# Tuning an antibody against a tetratricopeptide repeat protein

The target, a tetratricopeptide repeat protein from fabids (possibly a single domain): MLFQVDLLLGKAYSDWGHINDAVSVYDRLISSHPDDFRGYLAKGIILKENGKVGDAERMFIQARFFAPENAKALVDRFARQ

The starting antibody Fv: VH: QVQLQESGPGLVAPSQSLSITCTVSGFSLSKRLLNWVRQPPGKGLEWLGMILGSGNTRYNSALKSRLSISKDNSKSQVFLKMNSLHTDDTARYYCARTKHLFMDYWGQGTTVTVSS VL: DIVLTQSPASLSASVGETVTITCRASGNINGAVAWYQQKQGKSPQLLVYYSDELEDGVPSRFSGSGSGTQYSLKINSLQPDDFGSYYCQHFVVSPLTFGGGTKLEIK

Folding the sequences together gives this model.
Amino acid sequence: MLFQVDLLLGKAYSDWGHINDAVSVYDRLISSHPDDFRGYLAKGIILKENGKVGDAERMFIQARFFAPENAKALVDRFARQ
Amino acid sequence: QVQLQESGPGLVAPSQSLSITCTVSGFSLSKRLLNWVRQPPGKGLEWLGMILGSGNTRYNSALKSRLSISKDNSKSQVFLKMNSLHTDDTARYYCARTKHLFMDYWGQGTTVTVSS
Amino acid sequence: DIVLTQSPASLSASVGETVTITCRASGNINGAVAWYQQKQGKSPQLLVYYSDELEDGVPSRFSGSGSGTQYSLKINSLQPDDFGSYYCQHFVVSPLTFGGGTKLEIK
């Protein structure tokens, strides 16, 4: 429940254009759940959308490693585009 | 100050089990991944497995049936158990902390000799 | 499993020379590669991560590069303290694997 709330909060901050707040929320998720791919994926998406392509690629590497097999293709799609 | 130290049996007979403890300090095991890596005498590095912050594990494919990695976060300890030892399991055994899946701090290693 | 093939397996070079060690992956590893130095009798030490990022305290004469399946570690102006073994390691999927190593001997 707390994980899901923070995931949605980060998305809300991103949708509002509050990128630094979104990154801070996702960094909290990664710190508390270091092997859940969703925190890394969400942070990678935000970084890429804001022109930080190198930093995004590093997040997608982490996301892909931790993603279950059925989610790896999703991560790969975000990393390509 | 990050530190990792391995403690193991030194000498073990074939067919027996190996148990090694990695005691860590300077970081939380709930927030970092820990790896086990071994190095036979005169040979290269071989990854054995990892334990995630969650307690989930990943193992070397060839050794998976013989390996068990566990931890006790409150004691800052990670444990490696390997069953059905062969003389080929003679090696120096390391624990290493991960920073985003690469190993930024390594213990000194402990040598295990498997011999009758 | 992704196999990492390092070349050369051993290398002799003189102080002041530039050397390059290569690591070829059996599949695309997208820059998820680290390089380690291991001096005789010591534990490995991280040199480079994410293909081209230097770990803090590593001399700038070390550099990493590559993409896809081909990666390199370059040591400019070789020093006596650089002798030892070098390993690449990928972290794109489980299991993690190391290259076979390169032993660097200084003349």

The site was mostly helical. The target offered a hydrophobic patch of Ile61, Phe65 and Phe66, with polar Gln62 and charged Arg58 alongside and a nearby loop carrying Pro34 and Asp35.

All structures and mutation effects here were computed, not measured. Numbering runs sequentially along each chain. Antibody residues are labelled heavy-chain or light-chain; the rest are the target's.

## 1. Heavy-chain H100Q and light-chain D52E

Heavy-chain His100 lay against Gln62 and made a backbone hydrogen bond to it, while light-chain Asp52 had no steady partner. The mutations made predicted binding stronger, and this variant became the current lead. Glutamine kept histidine's contacts and glutamate found no steady ones, leaving the gain unexplained.

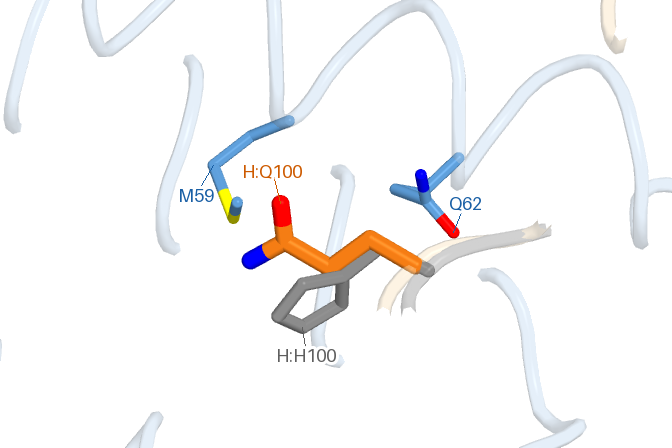
Heavy-chain H100Q near Met59 and Gln62, with the old side chain gray, the new one orange and target residues blue. Throughout, dashed lines are the polar contacts of just the one model drawn; the discussion ignores those that don't recur across predictions.

## 2. Heavy-chain S54K and R58K

Heavy-chain Ser54 hydrogen-bonded to Asp35, and heavy-chain Arg58 grazed Phe65. When it came to this pair, modelled binding stayed about where it was, and the lead stood. Heavy-chain Lys54 met His33 and made a backbone hydrogen bond to Asp35, while heavy-chain Lys58 rested on Phe65, apparently an even trade.

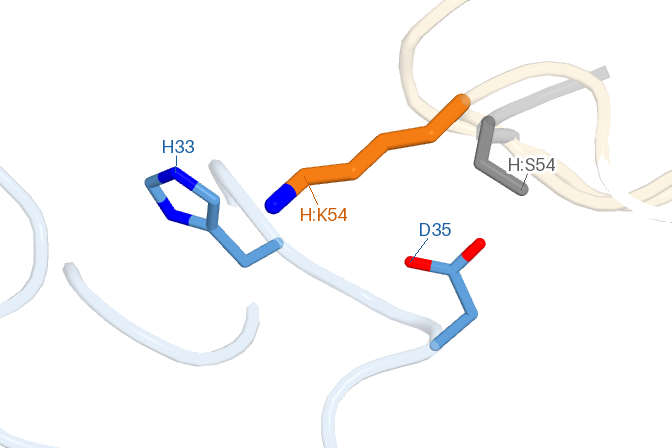
Heavy-chain S54K beside target His33 and Asp35.

## 3. Light-chain S51A and V92Y

Light-chain Ser51 had no lasting contact, and light-chain Val92 brushed Phe65. On this prediction, the mutations would leave binding much the same. The tyrosine reached Arg64, but heavy-chain Gln100 lost its backbone hydrogen bond, perhaps cancelling any benefit.

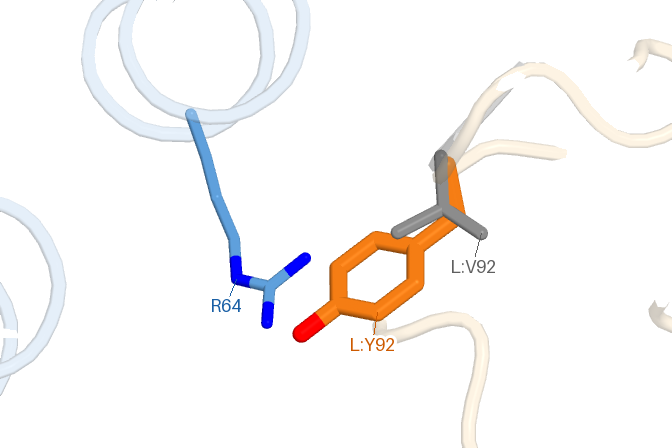
Light-chain V92Y beside target Arg64.

## 4. Light-chain F91Y and S94D

Light-chain Phe91 sat against Ile61, and light-chain Ser94 against Phe65. The short version: likely worse binding. Both contacts survived, and heavy-chain Arg58 bonded to Phe65's backbone, but Gln62 lost its hydrogen bonds to heavy-chain Gln100 and light-chain Tyr50. Extra polarity may have suited the hydrophobic patch poorly.

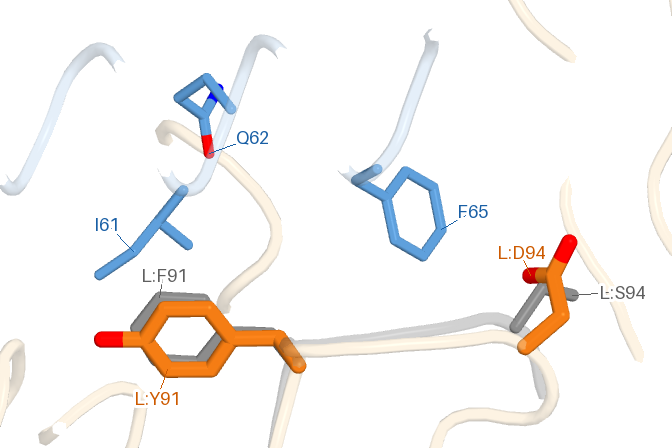
Light-chain F91Y and S94D with target Ile61, Gln62 and Phe65.

## 5. Heavy-chain L101A and light-chain F91G

Heavy-chain Leu101 nestled among Gln62, Phe65 and Phe66, while light-chain Phe91 covered Ile61. This variant was predicted to bind far worse. Both small replacements only skimmed the target, and heavy-chain Gln100 lost its hydrogen bond. Removing so much hydrophobic bulk probably hollowed out the interface.

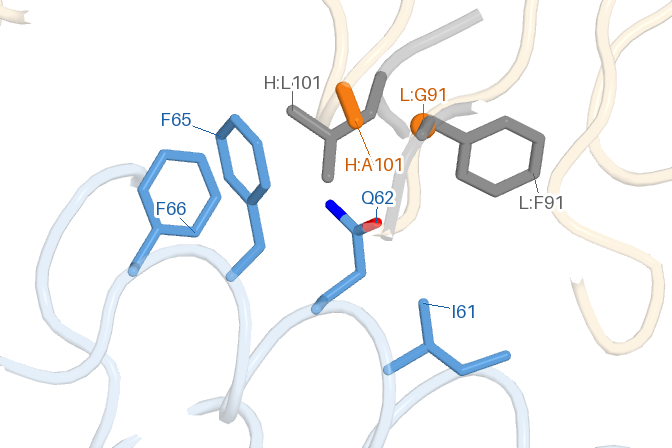
Heavy-chain L101A and light-chain F91G with target Ile61, Gln62, Phe65 and Phe66.

## 6. Heavy-chain Q100G and light-chain V93R

Heavy-chain Gln100 held Gln62, while light-chain Val93 lightly touched Arg64 and Phe65. The mutations made computed binding weaker. Glycine scarcely reached Gln62, and arginine only brushed Phe65. Lost side-chain contact and a floppier loop were plausible causes, though the added charge may also have mattered.

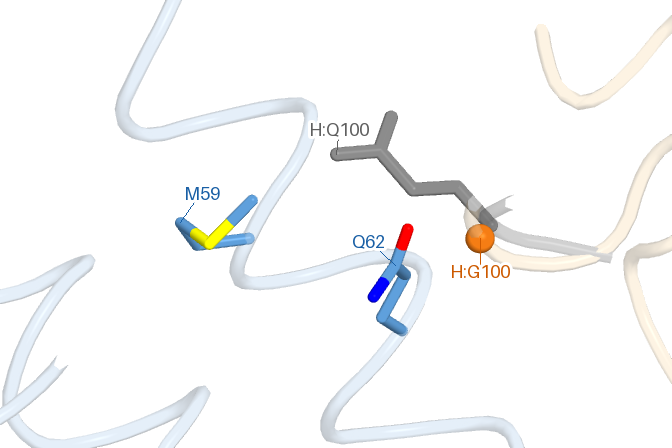
Heavy-chain Q100G near target Met59 and Gln62.

## 7. Light-chain Y50N and V93Y

Light-chain Tyr50 lay across target Arg58 and Ile61 and hydrogen-bonded to Gln62; light-chain Val93 was peripheral. With these mutations, predicted binding got far worse. Asparagine retained only target Arg58, which lost its salt bridge to light-chain Glu53, and the new tyrosine found no steady partner. The original ring may have organized this edge of the interface.

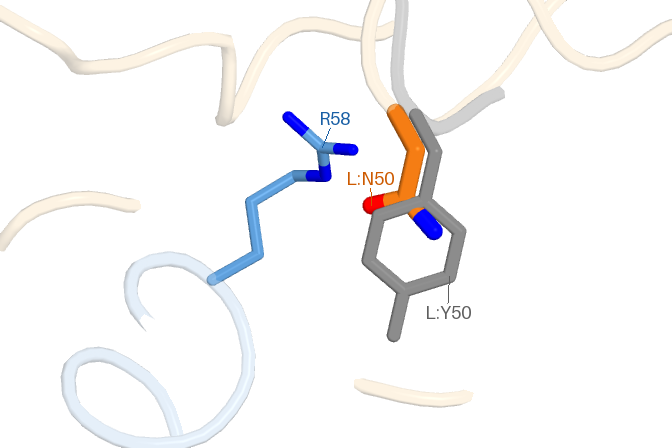
Light-chain Y50N beside target Arg58, with the old binder laid onto the new pose.

## 8. Heavy-chain M50V and Q100Y

Heavy-chain Met50 touched Phe65, and heavy-chain Gln100 engaged Gln62. On this prediction, the pair would weaken binding. Valine, probably too short, lost Phe65. Tyrosine stayed against Gln62 but without the backbone hydrogen bond, so either mutation could have been responsible.

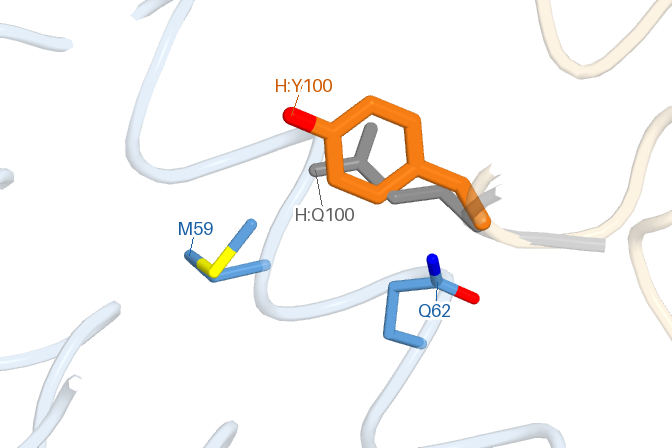
Heavy-chain Q100Y near target Met59 and Gln62.

## 9. Heavy-chain G53S and light-chain Y50K

Heavy-chain Gly53 grazed Pro34, while light-chain Tyr50 spanned target Arg58, Ile61 and Gln62. In short: far worse predicted binding. The antibody could not be placed reliably, so its new contacts were unknown. Trading an aromatic ring for a positive charge beside target Arg58 may have contributed.

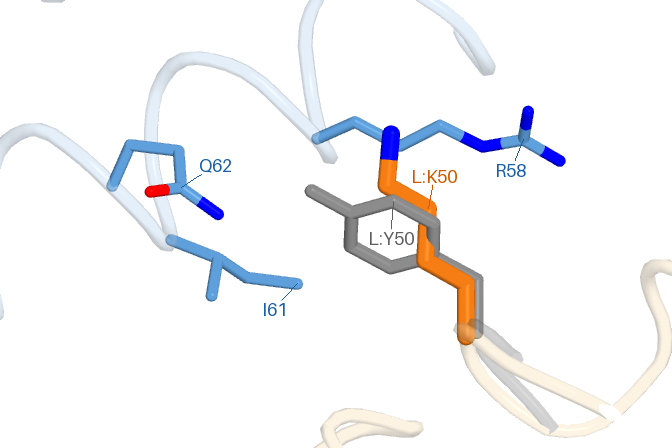
Light-chain Y50K with target Arg58, Ile61 and Gln62, the variant laid onto the earlier design's pose.

## 10. Heavy-chain S30Q and L101E

Heavy-chain Ser30 skimmed Pro34, and heavy-chain Leu101 contacted Gln62, Phe65 and Phe66. The variant was expected to bind far worse. Glutamine remained marginal, while glutamate kept Gln62 but lost both phenylalanines. A carboxylate was probably a poor substitute for leucine against these rings, since burying a charge is costly.

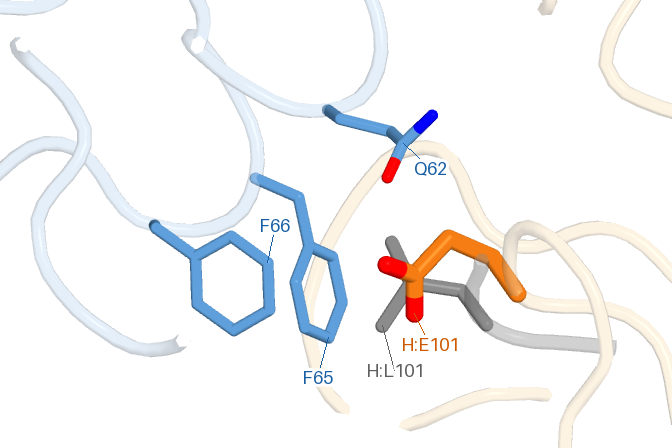
Heavy-chain L101E with target Gln62, Phe65 and Phe66.

## 11. Heavy-chain Q100H and light-chain S94F

Heavy-chain Gln100, against Gln62, reverted to histidine, and light-chain Ser94, against Phe65, grew a ring. Together they made predicted binding weaker. Histidine still hydrogen-bonded to Gln62 and phenylalanine met Phe65, but heavy-chain Met50 lost its contact there. Crowding, the reversion or both may have been to blame.

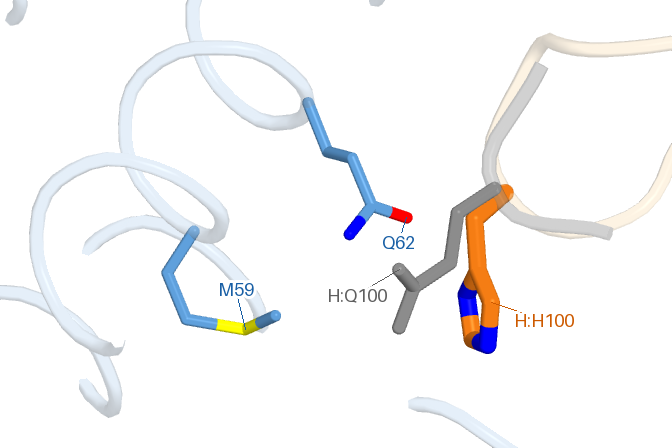
Heavy-chain Q100H near target Met59 and Gln62.

## 12. Heavy-chain M50R and light-chain S94V

Heavy-chain Met50 and light-chain Ser94 both leaned on Phe65. When it came to replacing them, modelled binding got far worse. No trustworthy arrangement emerged. A bulky charge beside the hydrophobic patch was a plausible cause, although valine's part could not be separated.

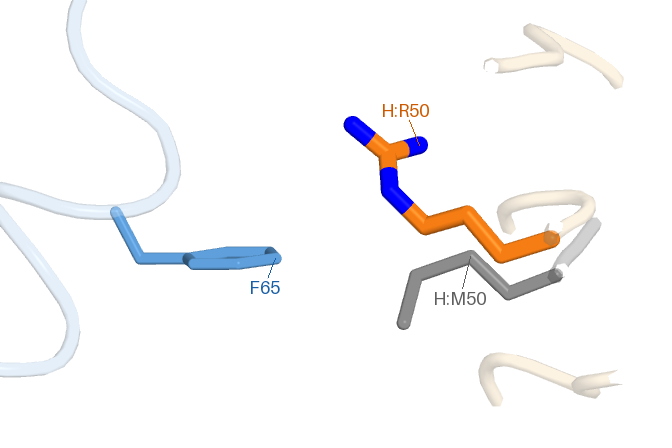
Heavy-chain M50R beside target Phe65.

## 13. Heavy-chain R58N and light-chain Y50Q

Heavy-chain Arg58 brushed Phe65, while light-chain Tyr50 engaged target Arg58, Ile61 and Gln62. On this prediction, the mutations would make binding much weaker. The complex was too uncertain to read contacts from. Glutamine can hydrogen-bond, but probably could not replace tyrosine's broad, flat surface.

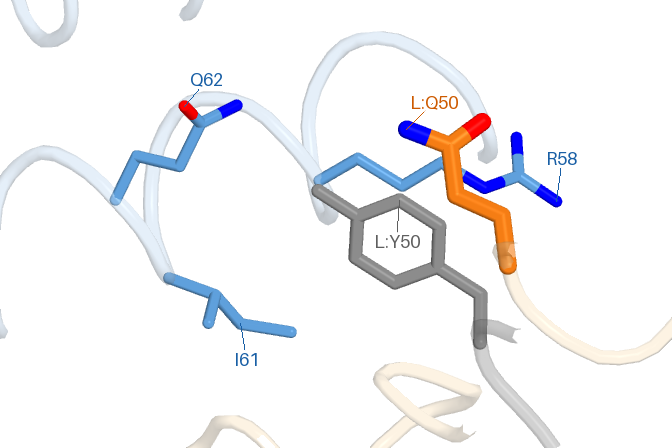
Light-chain Y50Q with target Arg58, Ile61 and Gln62.

## 14. Light-chain N30L and Y50D

Light-chain Asn30 just reached Ile61, which light-chain Tyr50 contacted along with target Arg58 and Gln62. The short version: likely worse binding. Leucine settled against Ile61, but aspartate hardly touched target Arg58 despite its opposite charge, and the light-chain Glu53 salt bridge disappeared. The leucine may have cushioned the loss of the ring.

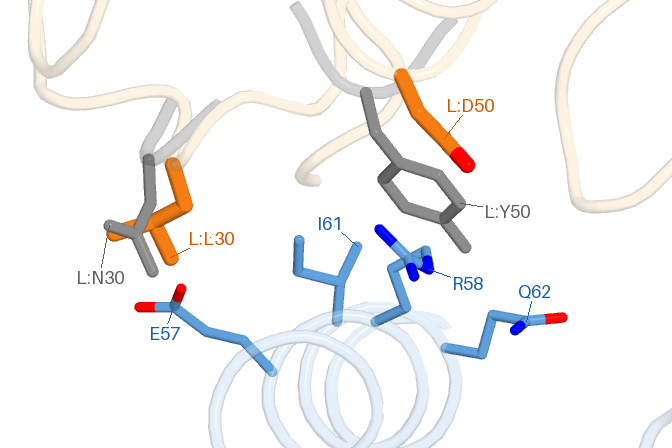
Light-chain Y50D and N30L with target Glu57, Arg58, Ile61 and Gln62.

## 15. Heavy-chain L101Y and light-chain N30Y

Heavy-chain Leu101 sat among Gln62, Phe65 and Phe66, and light-chain Asn30 grazed Ile61. This variant was predicted to bind worse. Heavy-chain Tyr101 touched Tyr40 and Gln62 but neither phenylalanine, suggesting a poor fit in leucine's space. Light-chain Tyr30 met Ile61, while light-chain Tyr50 and Phe91 lost it.

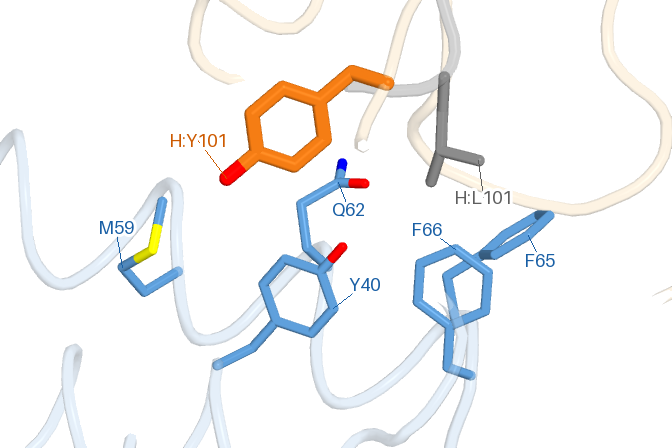
Heavy-chain L101Y with target Tyr40, Gln62, Phe65 and Phe66.

## 16. Heavy-chain G53A and S54K

Heavy-chain Gly53 skimmed Pro34, and heavy-chain Ser54 hydrogen-bonded to Asp35. The mutations made predicted binding stronger, and this variant became the current lead.

Alanine rested on Pro34, both new residues made backbone hydrogen bonds to Asp35, and light-chain Glu52 gained a salt bridge to target Arg58. Alanine's methyl group may have seated the loop more snugly. Heavy-chain S54K had brought no gain in variant 2, but its partner mutation differed, so the credit stayed with the pair.

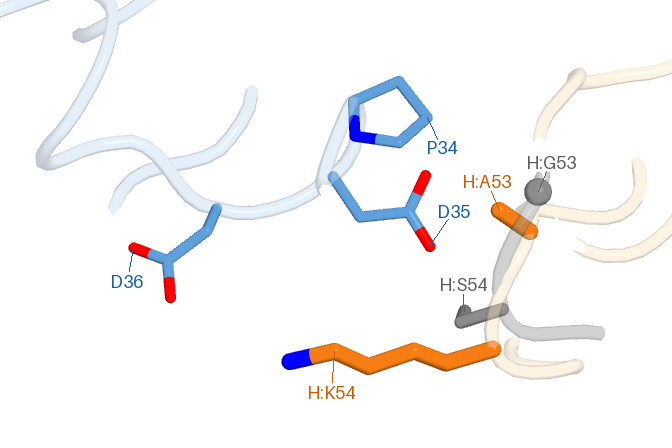
Heavy-chain G53A and S54K with target Pro34, Asp35 and Asp36.

## 17. Light-chain G31T and V92Y

Light-chain Gly31 had no steady partner, and light-chain Val92 brushed Phe65. With this pair, computed binding stayed about level with the current lead. Tyrosine reached Ile61 and threonine remained unengaged. New hydrogen bonds joined light-chain Asn30 to Glu57 and heavy-chain Arg58 to Phe65's backbone; why these additions brought no gain was unclear.

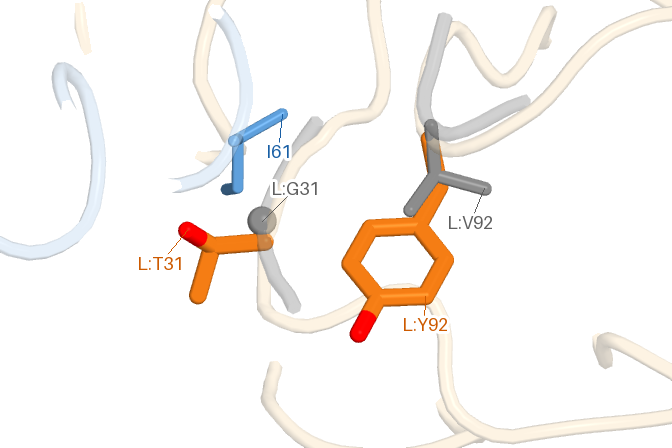
Light-chain V92Y and G31T near target Ile61.

## 18. Heavy-chain L33I and R58K

Heavy-chain Leu33 touched Pro34 and Phe66, while heavy-chain Arg58 grazed Phe65. On this prediction, the mutations would make little difference. Isoleucine kept Phe66 but lost Pro34, and lysine settled against Phe65, so these conservative swaps may have balanced out.

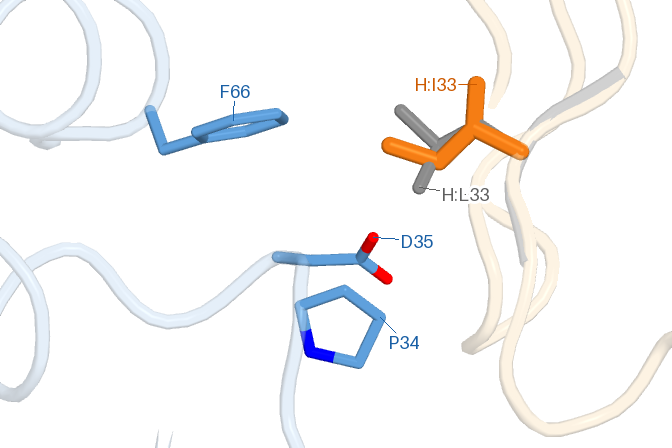
Heavy-chain L33I with target Pro34, Asp35 and Phe66.

## What this target wants from a binder

Variant 16 was the best overall, carrying heavy-chain G53A, S54K and H100Q plus light-chain D52E. Its interface was confidently modelled, and its predicted binding was far better than the starting antibody's.

Its sequence: VH: QVQLQESGPGLVAPSQSLSITCTVSGFSLSKRLLNWVRQPPGKGLEWLGMILAKGNTRYNSALKSRLSISKDNSKSQVFLKMNSLHTDDTARYYCARTKQLFMDYWGQGTTVTVSS VL: DIVLTQSPASLSASVGETVTITCRASGNINGAVAWYQQKQGKSPQLLVYYSEELEDGVPSRFSGSGSGTQYSLKINSLQPDDFGSYYCQHFVVSPLTFGGGTKLEIK

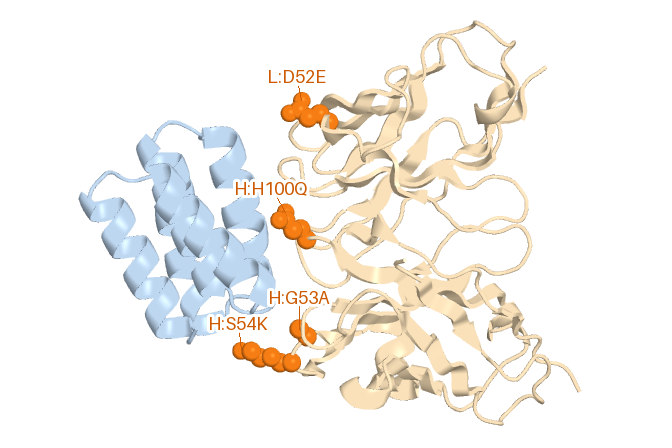
The final complex, with the target pale blue, the antibody pale orange and the changed side chains as orange spheres.

The predictions favored a fitted hydrophobic core: heavy-chain Leu101 against Phe65 and Phe66, supported by heavy-chain Met50 and Leu33, with small, neutral light-chain Ser94 alongside. Aromatic light-chain Tyr50 appeared similarly important, lying against target Arg58 and sharing Gln62 with heavy-chain Gln100. At the edges, they favored heavy-chain Ala53 and Lys54 at the Pro34–Asp35 loop, and acidic light-chain Glu52 and Glu53 around target Arg58.

They disfavored variants that replaced light-chain Tyr50 with a nonaromatic polar residue, shrank or enlarged heavy-chain Leu101, or introduced charge at heavy-chain 50 or 101 or light-chain 94. Because mutations came in pairs, these individual preferences remain inferences. Extra contacts at the rim often brought no predicted gain, and both improvements kept the core intact.